# Tuning a nanobody against tRNA pseudouridine synthase A

The target was bacterial tRNA pseudouridine synthase A.

Target sequence: MRVKLTLEYDGSAYAGWQLQADQDSIQGRVESALSQIFGVAVRVGGAGRTDSGVHARGQVASALLPREFDPADLKRALNALLPPDIAVLAAEAAPQDFDPRRNARSRIYEYRVLNRESRSAFEFHYAWLVRGPLDLKAMRAAAGEFAGEHDFTAFRTLGSAEKTSRRRVLASDWQRAGEVLCYRVEANSFLRHMVRTMVAAMVDAGHGKIARGDIAALLASRDRAAAPAPAPACGLYLMEVRY

Starting nanobody: QVQLQESGGGLVQAGGSLRLSCAASGRISGIIAMGWYRQAPGKEREFVATITIAGGTKYADSVKGRFTISRDNAKNTVYLQMNSLKPEDTAVYYCAAGAVPEGGGGGRPFDRMTYWGQGTQVTVSS

Structure prediction before any mutation:
């Protein structure tokens, strides 16, 4: 029986989604819990690899179970075994050929910036502290330059395994709620560090360090060295995977 | 909230077999694992076997290959089939059940049994 799992996690204490030798990963915890429940090794595949310290509110994973099993009971058993910073929000039967990565039409990420002078005791692991005034109008203009289909070579990690850097951004915008600026982006898929590098560039625009049209110029340059270092992982959330 | 009723204990000769049963009743919807522990005179309680709601099993090394835990989901009952019994298996056998801790999960329910039965005596004579 194939199942689709919807997961929420605080990534602060983990070495990302991907299972790695001698590292505590979200995938490793989910596989260990499934394997205990069924008494045999059970593997999972995720819709997107989140880096160390990146969070999720709607990661999607798939597993082939060794037998038929009630998805409601599976959700309950997983939540009993998983650490409190990893939660199963939904479990449902899926087609046997369901592939959470390949079948996805788009992913939605959110990035949280805390704009104030003092660090936050509560947001330390959950938002990027950015000091000094940020020009939201400039940041929203910069976000608009990412919309559509572009070559994102300037915004990918050097030496990453992706075969192409072309991506289609369906939505890209900033909103403000008090001291928090929230970036929301939807695309068909994302390159490694892509959203975090985009956020860093837009924050530079918000500080007046780059001008209108400079995002378009960065995209056209295809020069990774011209783009800023990626924004911190702690502000990034995988919100949803659409099918 | 959960009551566990063991049965099937008794006296048996070495090399013999015995089958323990444990029926769960009450508020059982939160139980994800059930199992058996045992306590010999003058010793600490020790793990014997557990089974999950999906049939995943775990055994103590001292009973692997001789004991089999099984579950009847319709009756909310677990069984311990004990074969090739040894005098060292003499103990009070306790049924136990693991449930989700109040305030959320955060560990291995098999190590945190919430509910316990009164125990049943198993005596293996040489």

All structures and binding changes described here were predicted by computation, not observed in experiments.

## 1. T52Q and P109N

The first design paired T52Q in CDR2 with P109N in CDR3 and was expected to be a weaker binder than the starting nanobody. Thr52 had rested against the target's Ile37 and hydrogen-bonded to its backbone, while Pro109 had lain against target Ala80 and Leu81. The variant could not be placed reliably, and neither substitution could be singled out. The starting nanobody remained the running best.

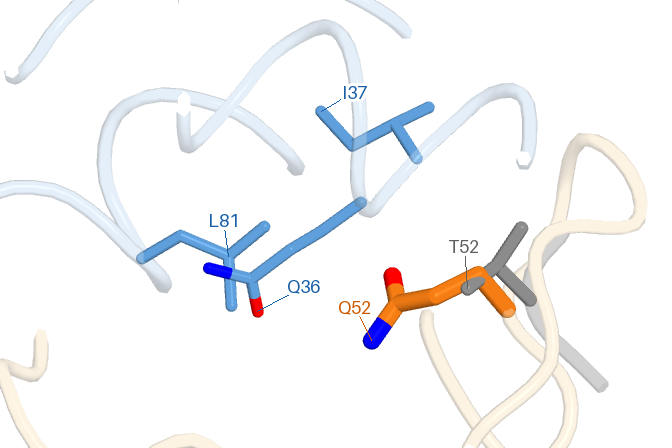
T52Q is shown with target Gln36, Ile37 and Leu81, with the old side chain gray, the new one orange and target residues blue. In every panel, a dashed line is a polar contact in that particular model; the description keeps to bonds found in a majority of the models.

## 2. G98L and P109T

Together, G98L and P109T in CDR3 were predicted to stabilize the complex. Gly98 had made no lasting contact, whereas Leu98 grazed target Leu81. Thr109 gave up the proline's packing, but neighboring Arg108 now lay against target Ala80 and formed a backbone hydrogen bond with it. The benefit may therefore have come from a resettled loop. Both substitutions were carried forward.

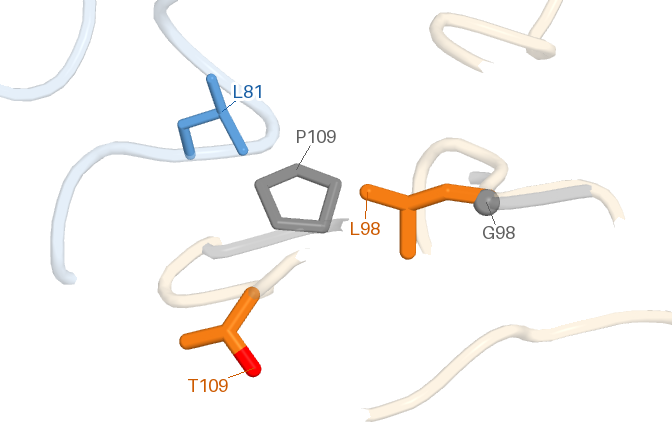
G98L and P109T are shown with target Leu81, the old binder laid onto the new pose.

## 3. M113Y

M113Y in CDR3 was expected to hurt binding. Met113 had no consistent contact with the target, and the tyrosine variant had no dependable binding geometry, so contacts did not explain the result. Methionine stayed.

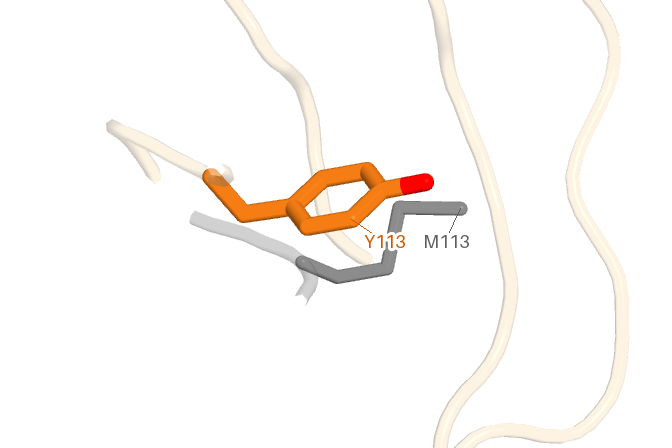
M113Y is shown with no target residue close enough to draw.

## 4. A54E

The predicted effect of A54E in CDR2 was strongly negative. Ala54 had nestled against target Ile37, Phe38 and Phe69, its backbone hydrogen-bonded to Arg67. No trustworthy complex emerged with glutamate, plausibly because a long, charged side chain is hard to bury among hydrophobic groups. Alanine was kept.

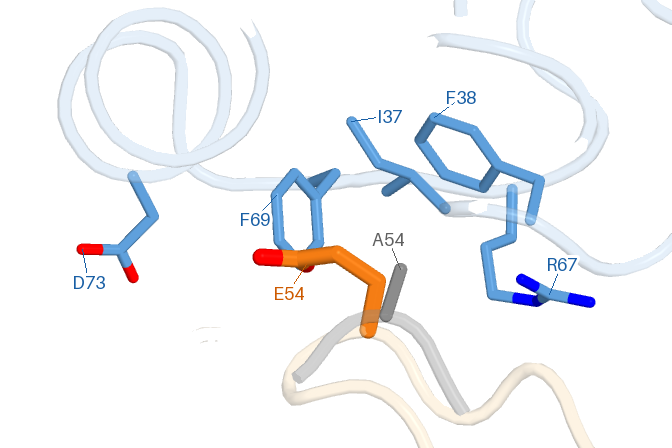
A54E is laid onto the earlier design's pose, beside target Ile37, Phe38, Arg67, Phe69 and Asp73.

## 5. I53F and R108G

Combining I53F in CDR2 with R108G in CDR3 was predicted to destabilize the complex greatly. Ile53 had leaned on target Phe69, and Arg108 on target Ala80. The new contacts were uncertain. Phenylalanine may have been too bulky, or glycine may have removed packing and loosened the loop. Neither was retained.

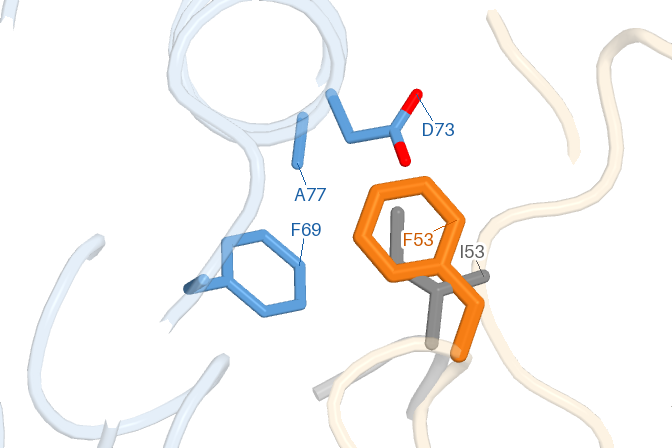
I53F is shown with target Phe69, Asp73 and Ala77.

## 6. I32W and A54F

With I32W in CDR1 and A54F in CDR2, the design was expected to be a much weaker binder. Ile32 had sat against Ala77, Ala80 and Leu81 on a target helix, and Ala54 against the patch around target Phe38. The variant found no convincing position and was dropped. Large rings may have crowded these sites despite being hydrophobic.

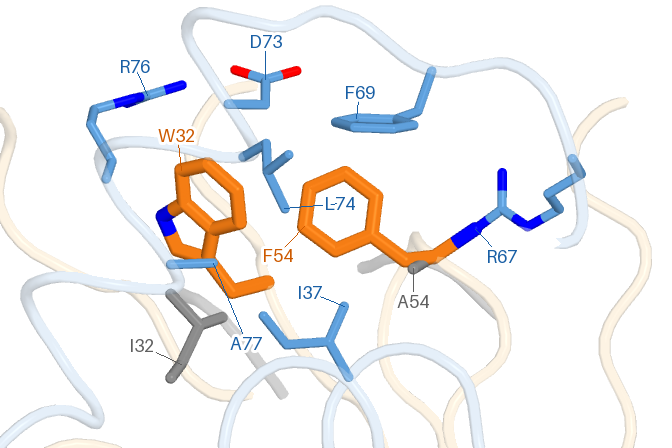
I32W and A54F are shown with target Ile37, Arg67, Phe69, Asp73, Leu74, Arg76 and Ala77.

## 7. G107S

G107S in CDR3 had a negative predicted effect. The backbone of Gly107 had hydrogen-bonded to those of target Ala80 and Leu82. Serine lost these bonds and only brushed Leu82, Pro83 and Pro84. Binder Ile32 gained packing against target Arg76, and binder Gly56 a backbone bond to target Ile37, but these did not compensate. Glycine, which may allow a bend or close approach that other residues resist, stayed.

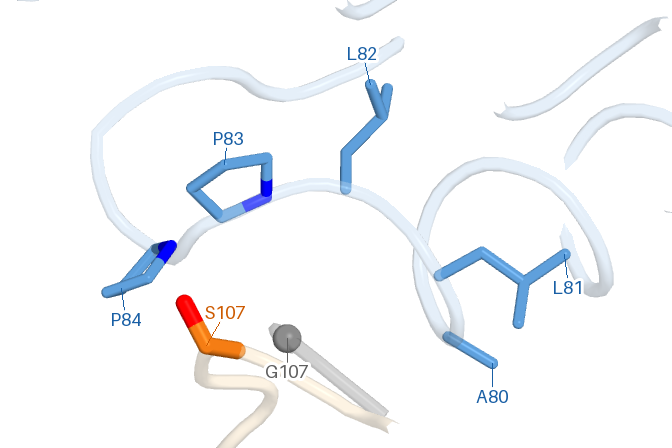
G107S is shown with target Ala80, Leu81, Leu82, Pro83 and Pro84.

## 8. G56D

The CDR2 substitution G56D was expected to hurt badly. Gly56 had skimmed target Ile37, Phe38 and Gly39, and the aspartate variant could not be positioned with confidence. There was probably little room for a charged side chain so near this surface. The running best was unchanged.

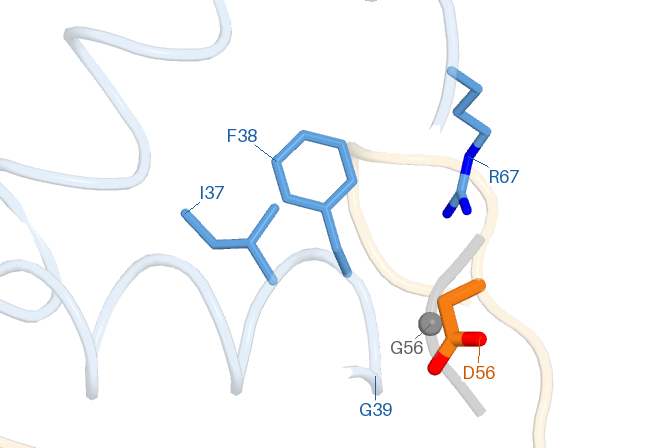
G56D is shown with target Ile37, Phe38, Gly39 and Arg67.

## 9. G107A

G107A was predicted to destabilize the complex. Alanine traded glycine's backbone bonds for faint contact with target Leu81 and Leu82. Binder Arg108 also lost its bond to target Ala80, although Gly56 gained one to target Ile37. Even a methyl group seemed enough to disturb this stretch of CDR3, and the substitution was discarded.

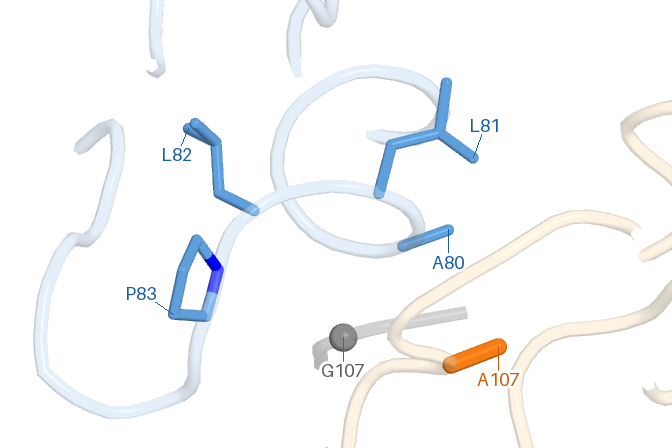
G107A is shown with target Ala80, Leu81, Leu82 and Pro83.

## 10. V100I

The design carrying V100I in CDR3 was expected to be a weaker binder. Val100 had rested against target Arg76, and isoleucine kept that contact while also reaching Ala80. The contacts offered no explanation, a reminder that touching more of the target need not help. Valine stayed.

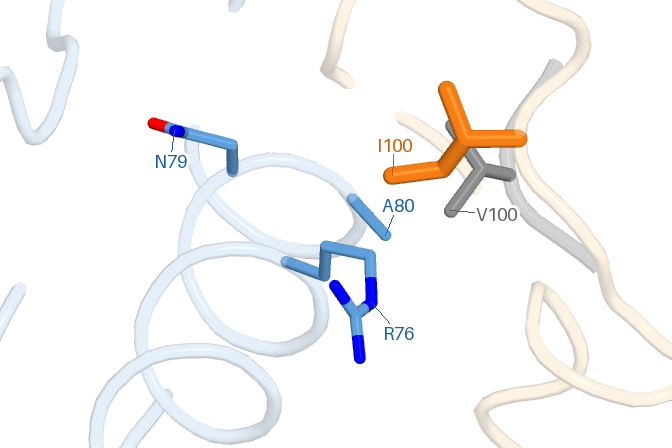
V100I is shown with target Arg76, Asn79 and Ala80.

## 11. S29N and G107R

For S29N in CDR1 with G107R in CDR3, the predicted effect was strongly negative. Binder Ser29 had only grazed target Arg76, whereas Gly107 had supplied backbone hydrogen bonds. No reliable arrangement was found, and the pair was dropped. Earlier designs made the loss of glycine the likelier cause, though S29N was not tested alone.

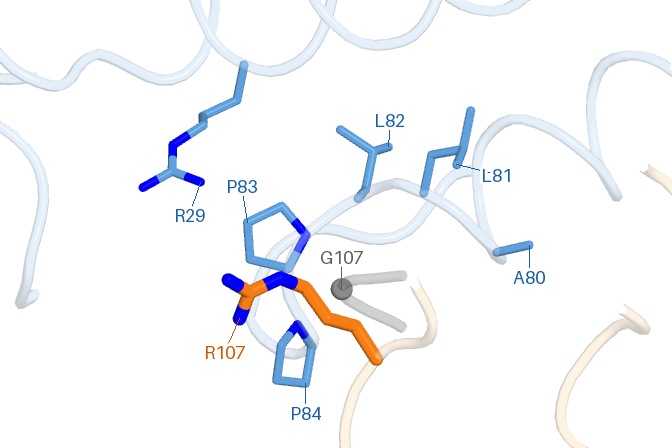
G107R is shown with the target's Arg29, Ala80, Leu81, Leu82, Pro83 and Pro84.

## 12. S29R and G105M

S29R in CDR1 and G105M in CDR3 were together expected to help. The binder's new Arg29, like serine, made only slight contact with target Arg76. Gly105 had brushed target Asn79, and Met105 brushed Pro84 instead. Binder Gly56 also regained its backbone bond to target Ile37. These modest changes did not reveal which substitution mattered, and both entered the running best.

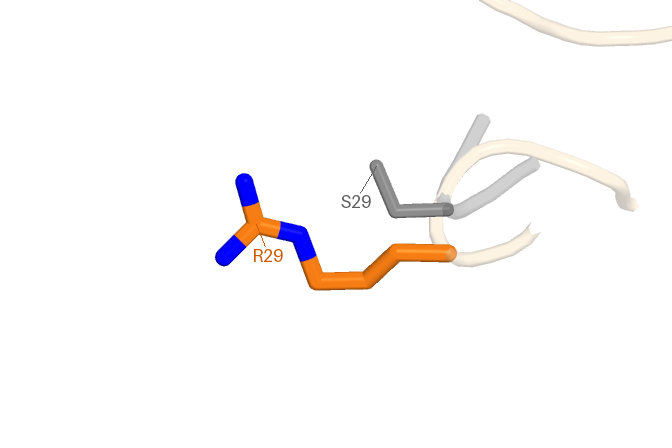
S29R is shown with no target residue near enough to draw.

## 13. I53R

I53R in CDR2 was predicted to destabilize the complex severely. Ile53 had packed against the ring of target Phe69, while the arginine variant's placement was unresolved. A compact hydrophobic side chain apparently suited this spot better than a long, charged one, and isoleucine stayed.

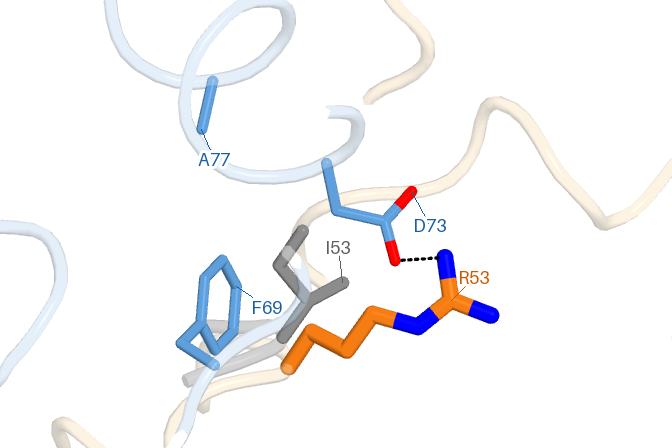
I53R is shown with target Phe69, Asp73 and Ala77.

## 14. G107Y

G107Y was expected to hurt binding. Tyrosine lay against target Leu82, Pro83 and Pro84 but lacked glycine's backbone bonds. Target Ala80 gained packing from binder Ile32 and lost it from Arg108. Added side-chain contact seemed a poor exchange for backbone pairing, and glycine was kept.

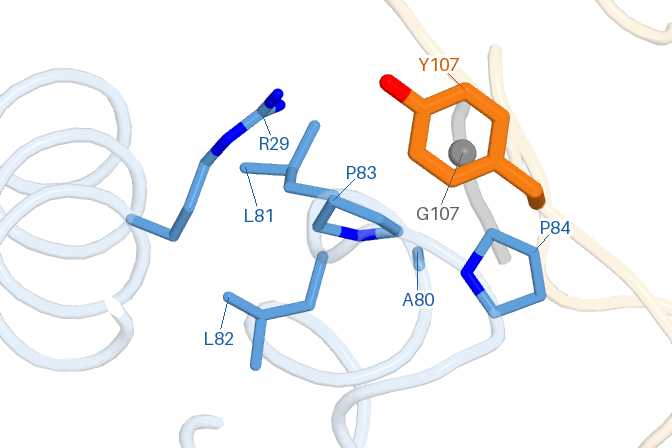
G107Y is shown with the target's Arg29, Ala80, Leu81, Leu82, Pro83 and Pro84.

## 15. G56E and G107P

The design with G56E and G107P was expected to be a far weaker binder. Both glycines had bonded to the target's backbone, Gly56 at Ile37 and Gly107 at Ala80 and Leu82. The variant yielded no credible complex and was set aside. Glutamate adds bulk and charge, while proline restricts the backbone and lacks an amide hydrogen, so either could have been responsible.

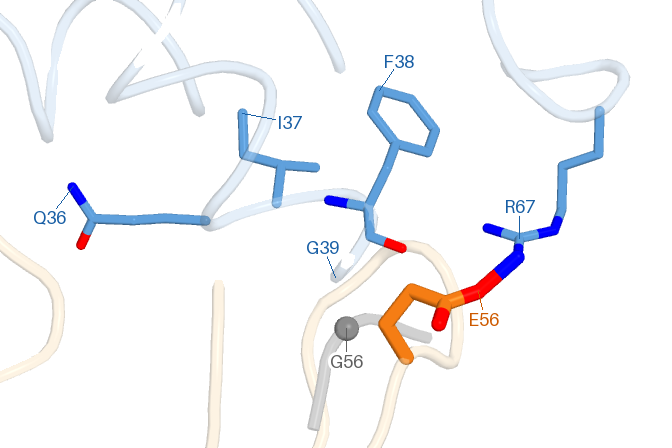
G56E is shown with target Gln36, Ile37, Phe38, Gly39 and Arg67.

## 16. R108L

The predicted effect of R108L in CDR3 was positive. Leucine preserved both the backbone bond and the packing with target Ala80. Meanwhile, binder Ile32 gained packing against Ala80, and Met105 settled more closely against target Pro84. An uncharged, hydrophobic side chain probably matched this nonpolar surface better. R108L was carried forward.

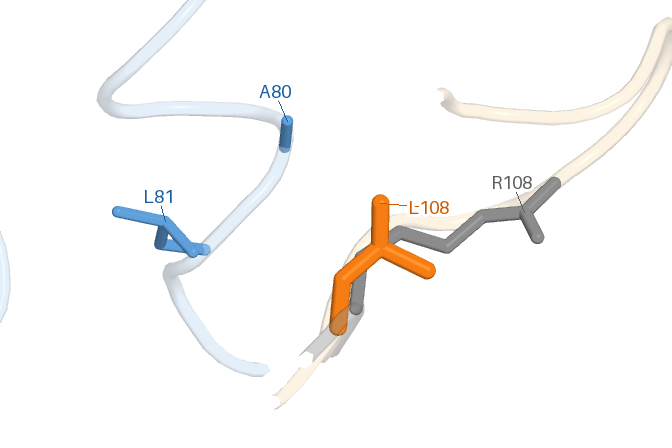
R108L is shown with target Ala80 and Leu81.

## 17. I32F and G107M

Together, I32F and G107M were predicted to destabilize the complex greatly. Phe32 kept isoleucine's contacts with target Ala77 and Leu81 but exchanged Ala80 for Ile37. Met107 retained the backbone bond to target Ala80 and lay against Pro83 and Pro84, yet lost the bond to Leu82. Either shift may have contributed, and neither substitution was kept.

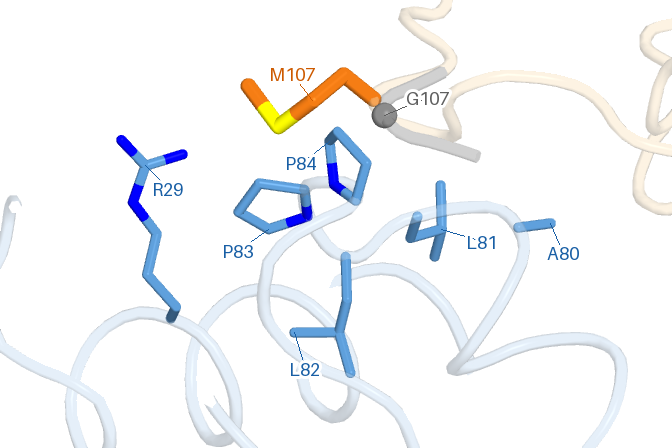
G107M is shown with the target's Arg29, Ala80, Leu81, Leu82, Pro83 and Pro84.

## The final design

Design 16 was the best overall, carrying S29R, G98L, G105M, R108L and P109T. It was expected to be a much stronger binder than the starting nanobody, and its interface was modelled with moderate confidence.

Final sequence: QVQLQESGGGLVQAGGSLRLSCAASGRIRGIIAMGWYRQAPGKEREFVATITIAGGTKYADSVKGRFTISRDNAKNTVYLQMNSLKPEDTAVYYCAALAVPEGGMGGLTFDRMTYWGQGTQVTVSS

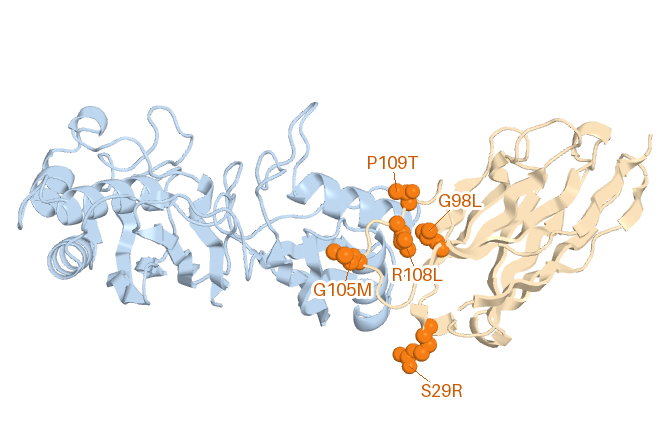
The whole final complex is shown with the target pale blue, the binder pale orange and side chains that differ from the start as orange spheres.

## What this target wanted from a binder

The predictions favored compact hydrophobic side chains supported by backbone hydrogen bonds. In CDR2, Thr52, hydrophobic Ile53 and small Ala54 covered target Ile37, Phe38 and Phe69, with hydrogen bonds to Ile37 and Arg67. Aliphatic Ile32, Val100 and Leu108 gathered around target Ala80, while binder Met105 and Phe110 met target Pro84 and Gln36, respectively. The best-supported preference was for glycine at binder position 107, paired with the backbone of target Ala80 and Leu82. Every design that replaced it fared worse.

The predictions argued against the charged residues tried at binder positions 53, 54 and 56, and against isoleucine at 100 or tyrosine at 113. Aromatic residues at 32, 53 and 54 also looked unfavorable, though they were tested only alongside other substitutions. Binder Arg29 ended near the like charge of target Arg76 and was never tested alone, so it was a less certain feature to copy than the close nonpolar fit and backbone pairing.